A binder for this site must match a chemically mixed surface, where a loop bearing histidines, a phenylalanine and a proline lies beside acidic helices and basic strand residues. The problem is to cover the nonpolar patches while leaving the charged and polar groups with suitable partners. The target is the ribosome-associated translation inhibitor RaiA from the Bacteroidota/Chlorobiota group, and the binder is an 87-residue minibinder that faces it with two helices.

Target sequence: MQLRITARHFHAPEELQAHIRERIQALTRFYDGITSAHVVLTKRNGPTGGRHAEVILNVYRQQLTAEASAPTHQEAVDRCAEHLRRQLLKYKDKLRSVQQQAHR

Starting binder sequence: SKEKLLKIYKKMLKIVNAEIDIVLDMLGIVQKGFPGNGDVTINENGEVEEPFTPEEAKELYDFLNKKYGKAYKKYKKIVKKIKELEQ

Computed backbone of the complex, before any changes:
Amino acid sequence: MQLRITARHFHAPEELQAHIRERIQALTRFYDGITSAHVVLTKRNGPTGGRHAEVILNVYRQQLTAEASAPTHQEAVDRCAEHLRRQLLKYKDKLRSVQQQAHR
Amino acid sequence: SKEKLLKIYKKMLKIVNAEIDIVLDMLGIVQKGFPGNGDVTINENGEVEEPFTPEEAKELYDFLNKKYGKAYKKYKKIVKKIKELEQ
């Protein structure tokens, strides 16, 4: 799986990059057909926080996307990963159903 | 006292979030200083026009990277304390 991290208007710190890599690569455990992932980080600034992440996964003939805001980018990415986990399982089940219907 | 302590930790959380914001802002300045990751502009006097050379930007990034890690570690400790007090 190819992973690309884009941080809008800042240079992402190494600890944050490592967290993202670990969490996004772990998604392959739910479906091994992910060809690429793109994580987009936006600094939302403010005394209360509100950091934003968007994650785009490319699978066969489809993109799966999630976005979230949280007090840290790590938490925003974790929320994205949980949403994508559910979408990957649903996508995997859809592929099985299509294969079974074609076989009939 | 538990209520008073919780208010203190919530204020500390705001301070750490502001610290993280400042570090992220400085990481933005480092990025702007290297729009091509290694390009240096020389003016008519032979002086570097960009705020940082590639070597300076790397040193500043490494410093800010450490600052981010320390601030995030403080953030996690404070959140843990707040959760313990709210149970």
């Amino acid at each position: 799986m190819q992973l690309r991290i884009t941080a809008r208007h800042f240079h992402a710190p190494e600890e944050l990059q490592a967290h993202i890599r670990e969490r996004i690569q772990a998604l392959t455990r739910f479906y091994d057909g992910i060809t690429s992932a793109h994580v987009v980080l936006t600094k939302r600034n403010g005394p209360t926080g509100g950091r934003h992440a968007e994650v785009i996964l490319n699978v066969y003939r489809q993109q799966l996307t999630a976005e979230a805001s949280a007090p840290t980018h790590q938490e925003a990415v974790d929320r994205c990963a949980e949403h994508l986990r559910r979408q990957l399982l649903k996508y995997k089940d859809k592929l099985r159903s299509v294969q079974q219907q074609a076989h009939r | 006292s538990k209520e008073k302590l919780l208010k203190i930790y919530k204020k500390m959380l705001k301070i750490v979030n502001a610290e993280i914001d400042i570090v992220l802002d400085m990481l933005g300045i480092v990025q702007k200083g290297f729009p091509g990751n290694g390009d240096v502009t020389i003016n008519e006097n032979g002086e570097v026009e960009e705020p940082f050379t590639p070597e300076e930007a790397k040193e500043l990034y490494d410093f800010l990277n450490k600052k981010y890690g320390k601030a995030y570690k403080k953030y996690k400790k404070i959140v843990k304390k707040i959760k313990e007090l709210e149970q």

All structures and binding effects here are computed rather than measured, so they may be mistaken. Each design is made from, and compared with, the working design, meaning the best so far. Substitutions are always in the binder.

Q: What does D21E+Y61M do to the starting design?

A: Predicted affinity decreases, and the pair is dropped. Binder D21, in helix 1, forms a salt bridge with target R51, while Y61, in helix 2, lies against target H11, P13 and E14 and hydrogen-bonds to the backbone of A12 and E14. Glutamate lengthens the acid and methionine lacks the ring and hydroxyl. Either could be responsible, and the variant has no reliable pose to inspect.

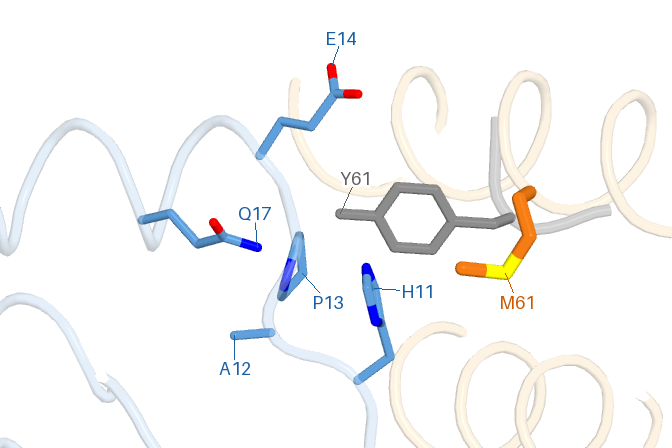
Y61M near target H11, A12, P13 and E14, with the old side chain gray, the new one orange and target residues blue. Only one of the repeated predictions is pictured each time, with dashes for its possible hydrogen bonds; the discussion ignores those that don't recur across predictions.

Q: How does L27R fare?

A: It is a much poorer predicted binder. Binder L27, in helix 1, touches target P13 and makes a backbone-to-backbone hydrogen bond with H11. The variant's placement is uncertain, but a long, charged arginine probably suits the nonpolar proline ring badly.

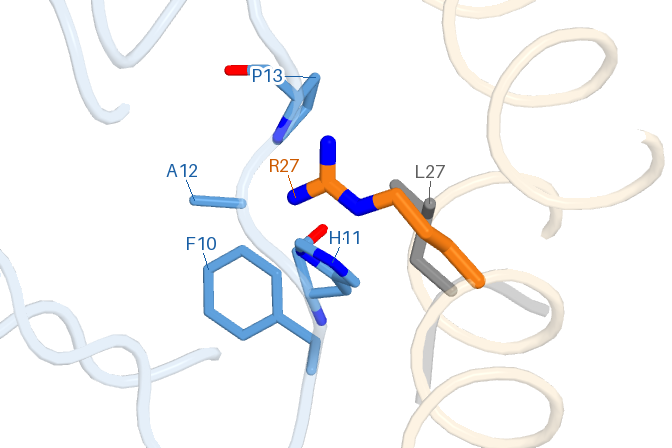
L27R laid onto the earlier pose, near target F10, H11, A12 and P13.

Q: What happens with D21L?

A: Predicted affinity is lower. Leucine cannot keep aspartate's salt bridge to target R51. That is the likely cost, although no trustworthy complex emerges to confirm it.

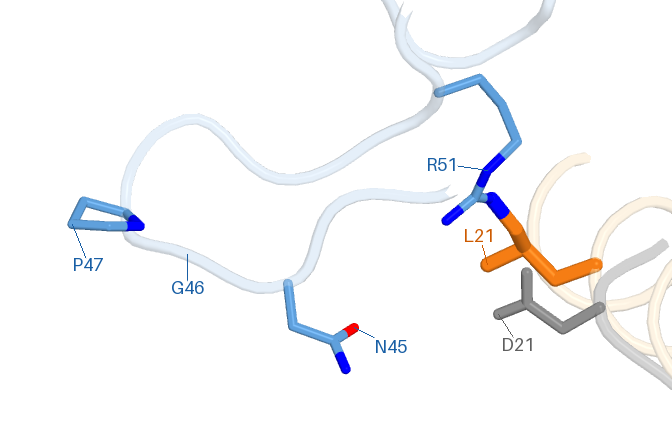
D21L near target N45, G46, P47 and R51.

Q: What about L27E?

A: This is predicted to be strongly deleterious, with no dependable pose. Since both charges fare badly here, the inference is that the spot beside target P13 prefers a nonpolar side chain.

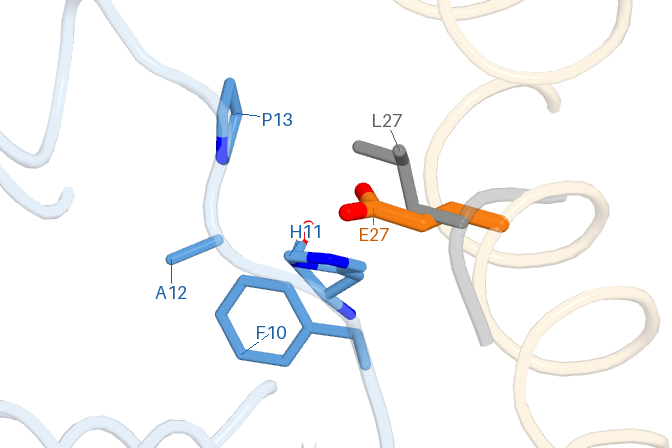
L27E laid onto the earlier pose, near target F10, H11, A12 and P13.

Q: What comes of D21E+Y72E?

A: Predicted affinity decreases sharply, and the binding mode is unresolved. Besides lengthening the acid facing target R51, this replaces a helix 2 ring that rests on target T72 and Q74 with a negative charge. The other design containing D21E loses less, which casts suspicion on Y72E without isolating it.

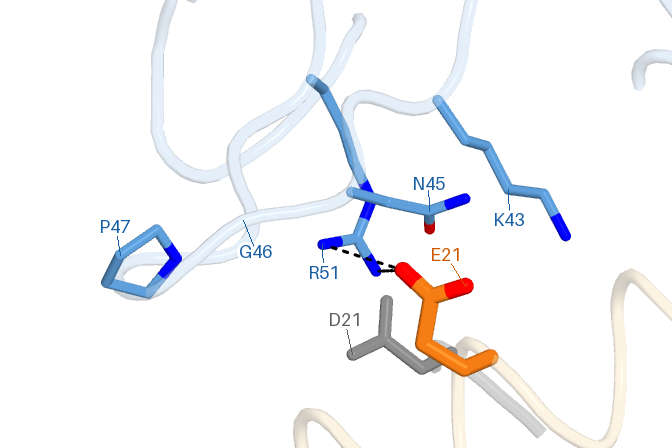
D21E near target K43, N45 and R51.

Q: How does Y61R compare with the working design?

A: It is a poorer predicted binder. Arginine might in principle pair with target E14, but no credible pose shows this. Tyrosine's broad ring probably fits the target's H11 to E14 stretch better than a flexible chain does.

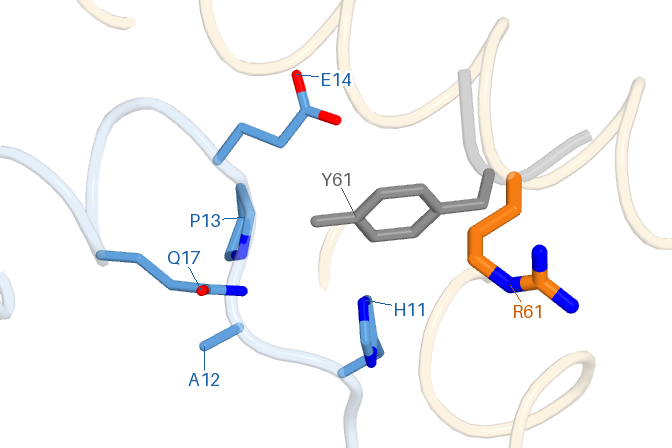
Y61R near target H11, A12, P13 and E14.

Q: What is the effect of N65D?

A: The substitution is predicted to be harmful. Binder N65, in helix 2, contacts target P13 and E14 and hydrogen-bonds to both the backbone and side chain of E14. Aspartate keeps the size but cannot donate a side-chain hydrogen bond, and it may repel E14. The new geometry is uncertain.

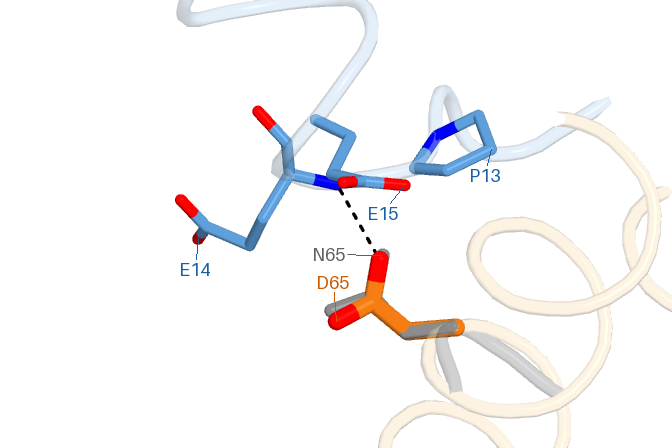
N65D near target P13, E14 and E15.

Q: Where does N65L+Y72P lead?

A: Predicted affinity is far lower, with no convincing complex. Leucine removes the amide beside target E14, while proline removes the ring against target T72 and Q74 and may kink helix 2. Their effects cannot be separated.

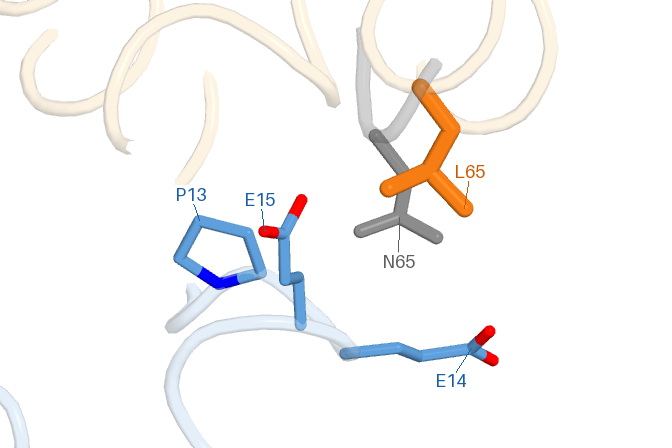
N65L laid onto the earlier pose, near target P13, E14 and E15.

Q: What does L24V+G28P do?

A: The pair is predicted to be very harmful. In binder helix 1, L24 contacts target F10 and K43, and G28 only grazes H9 and F10. Valine has less reach, and proline can disrupt the helix and crowd the target loop. Lacking a reliable pose, both explanations remain possible.

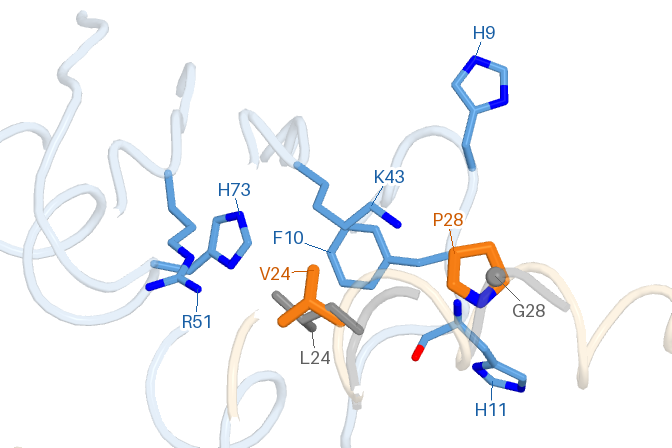
L24V+G28P laid onto the earlier pose, near target H9, F10, H11 and K43.

Q: And L24M?

A: Predicted affinity increases, and this becomes the working design. Methionine keeps the contact with target F10, exchanges K43 for P13 and H73, and takes over from binder L27 the backbone hydrogen bond with target H11. Binder Y61 gains a hydrogen bond to target E14, while binder Q31 loses its hold on F10. A longer, unbranched side chain plausibly settles more easily among these rings.

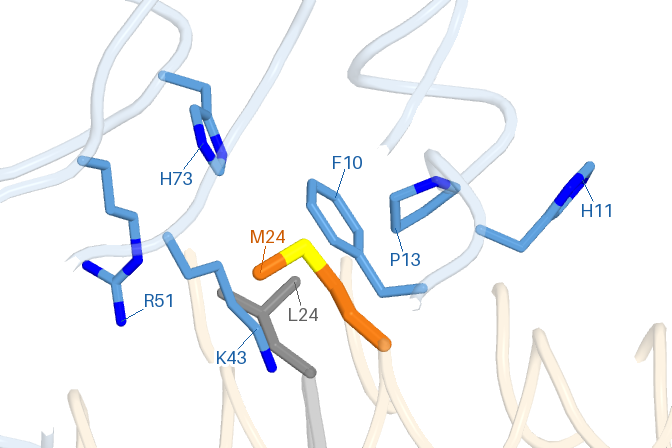
L24M near target F10, H11, P13, K43 and H73.

Q: What follows from adding Q31Y+Y75W?

A: The result is a much better predicted binder, and both substitutions join L24M in the working design. In helix 1, Q31 touches only target H11, whereas Y31 spreads over H9, F10 and H11. In helix 2, W75 leaves tyrosine's contact with target T72 for H19, Q74 and E75.

The pose also shifts. Binder N17 gives up its hydrogen bonds to target R51 and meets P71 and T72, binder I20 reaches target T72, and M24 loses its backbone bond to H11. Broader aromatic coverage may explain the gain, but this design cannot divide the credit.

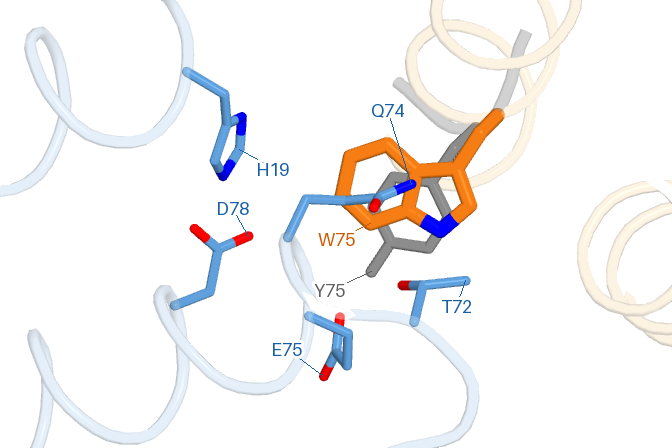
Y75W with the old binder laid onto the new pose, near target H19, T72, Q74 and E75.

Q: Does G33A make a difference?

A: It is predicted to be neutral and is not kept. Neither glycine nor alanine at this helix 1 position makes lasting contact with the target.

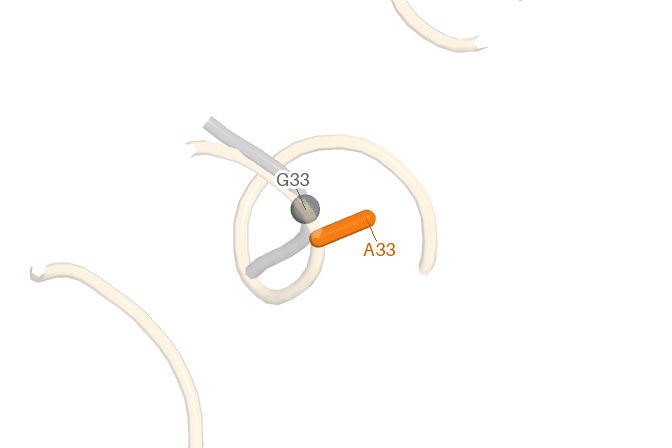
G33A, with no target residue close enough to be drawn.

Q: How does Y68T turn out?

A: Predicted affinity decreases steeply. Binder Y68, in helix 2, covers target P13, E15 and L16 and hydrogen-bonds to Q74. Threonine is probably too short to span that patch, though the variant cannot be placed with confidence.

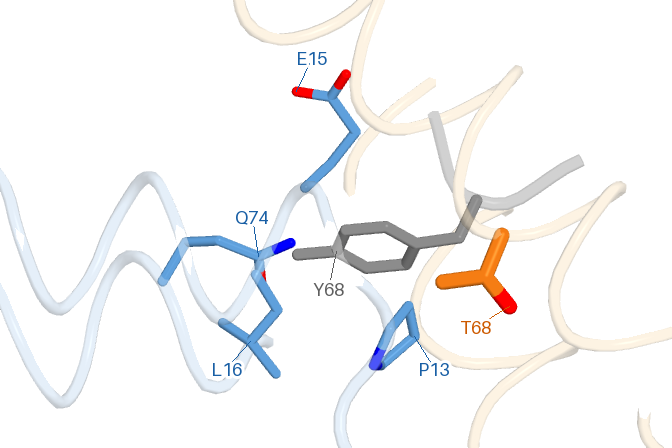
Y68T near target P13, E15, L16 and Q74.

Q: What changes with N17H?

A: Predicted affinity is higher, so H17 enters the working design. Asparagine at this helix 1 position touches target P71 and T72. Histidine keeps P71, leaves T72, and both contacts and hydrogen-bonds to E75, to which binder W75 now also hydrogen-bonds. The imidazole seems to offer a flat face for the proline and a donor for the acid.

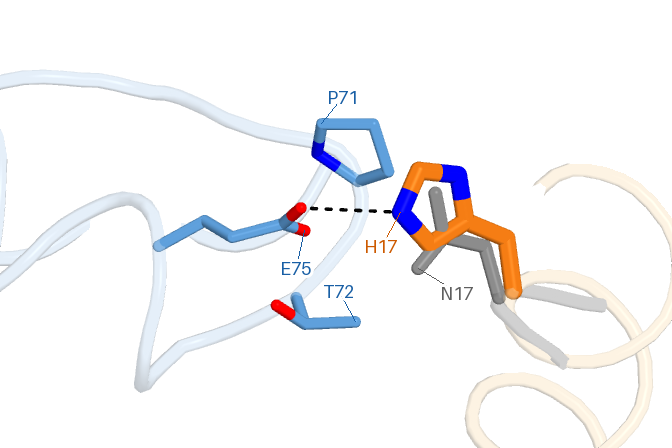
N17H near target P71, T72 and E75.

Q: What is the outcome of Y68I?

A: It is a far poorer predicted binder, with no settled pose. Isoleucine is nonpolar but, like threonine, short and branched near the backbone. Hydrophobicity alone apparently cannot replace the ring over target P13, E15 and L16.

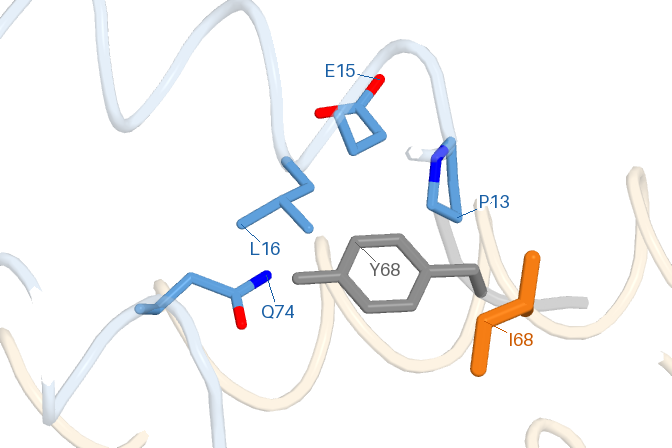
Y68I near target P13, E15, L16 and Q74.

Q: What does W75Y do?

A: This reversion is predicted to be strongly deleterious. Tyrosine still hydrogen-bonds to target E75, but trades H19 and Q74 for T72. As the pose shifts, binder H17 leaves E75 for a hydrogen bond to the backbone of target P71, and binder I20 loses target T72. Tryptophan therefore matters in this background, probably because its larger ring system reaches both target helices.

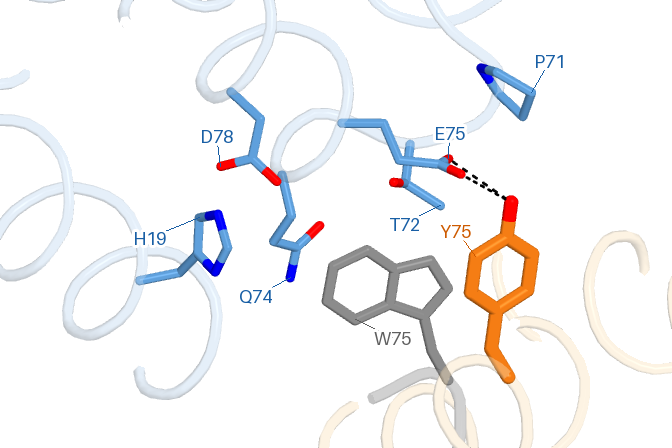
W75Y near target H19, T72, Q74 and E75.

Q: How does Y68F perform?

A: It is predicted to be harmless but brings no clear gain, so Y68 stays. Phenylalanine retains the contacts with target P13, E15 and L16 and loses the hydrogen bond to Q74. Together with the threonine and isoleucine results, this suggests that the ring matters and the hydroxyl is dispensable.

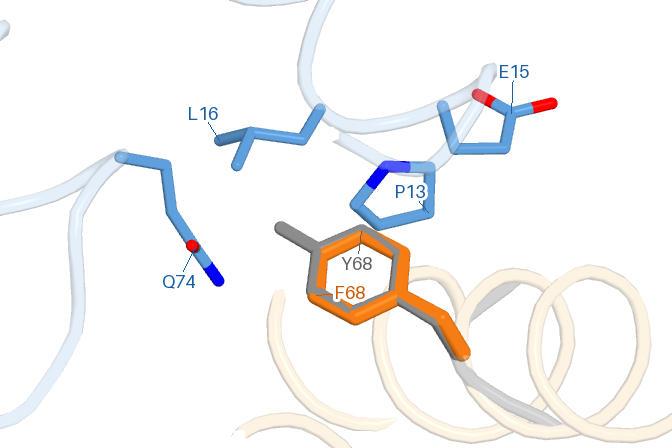
Y68F near target P13, E15, L16 and Q74.

Q: What happens with I20P+D25S?

A: Predicted affinity is much lower, and the complex is poorly defined. In helix 1, binder I20 leans on target T72, and D25 forms salt bridges with target K43 and R51. Proline may distort the helix and serine removes the charge, so either could account for the loss.

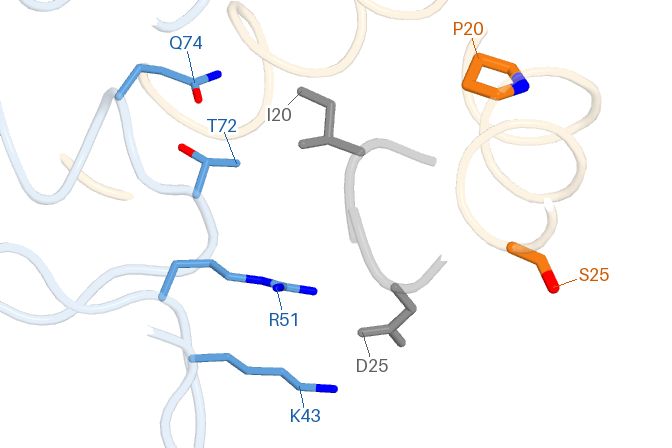
I20P+D25S laid onto the earlier pose, near target K43, R51, T72 and Q74.

Q: What is the result of Y72T?

A: Predicted affinity decreases greatly. In the working design, binder Y72 lies across target E15, H19 and Q74 and hydrogen-bonds to H19. Threonine keeps E15 and hydrogen-bonds to Q74, but loses H19. Binder Y68 gains contact with target Q74 and binder K76 forms a salt bridge with target E15, yet these apparently cannot make up for the missing ring.

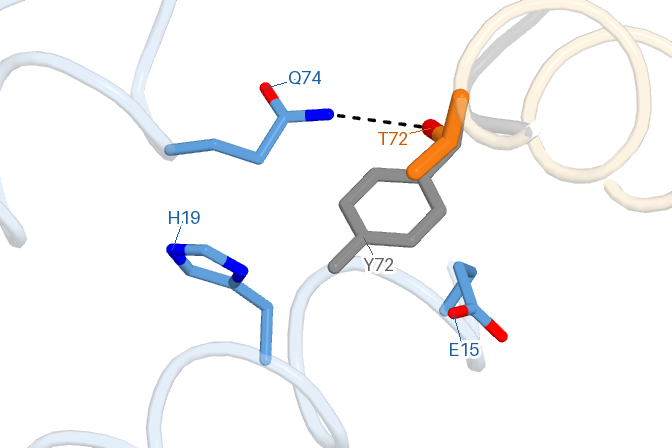
Y72T near target E15, H19 and Q74.

Q: Which design is best overall?

A: The one carrying N17H+L24M+Q31Y+Y75W, a far better predicted binder than the start, with a confidently modelled interface.

Final binder sequence: SKEKLLKIYKKMLKIVHAEIDIVMDMLGIVYKGFPGNGDVTINENGEVEEPFTPEEAKELYDFLNKKYGKAYKKWKKIVKKIKELEQ

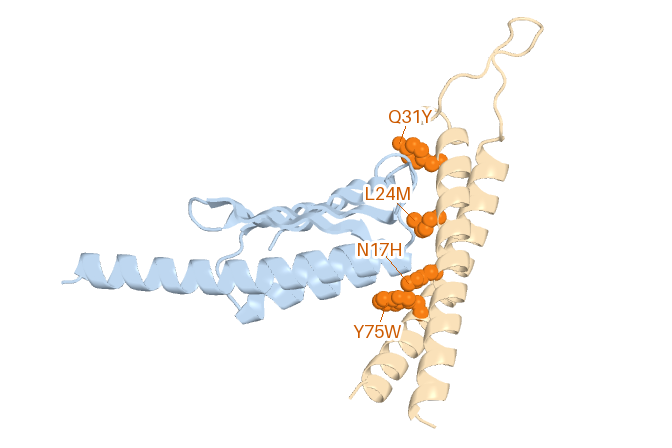
The whole final complex, with the target pale blue, the binder pale orange and side chains that differ from the start as orange spheres.

Q: What does this target want from a binder?

A: The predictions favor a row of aromatic side chains on helix 2: tyrosine at 61 against target H11, tyrosine or phenylalanine at 68 over P13, E15 and L16, tyrosine at 72 reaching H19, and tryptophan at 75 spanning H19, Q74 and E75. Among them, asparagine is preferred to aspartate at 65, beside target E14.

On helix 1, they favor histidine at 17 for target P71 and E75, methionine at 24 and leucine at 27 near target F10 and P13, and aspartate at 21 facing R51. Binder Y31 over the target's H9 to H11 stretch, I20 against T72 and D25 facing K43 and R51 also belong to the best interface, though none is tested alone.

The predictions disfavor either charge at 27, an acid at 65, arginine at 61, leucine at 21, small branched side chains at 68 or 72, and a return to tyrosine at 75. Prolines in the contact helices also look risky, although each is tried only alongside another substitution.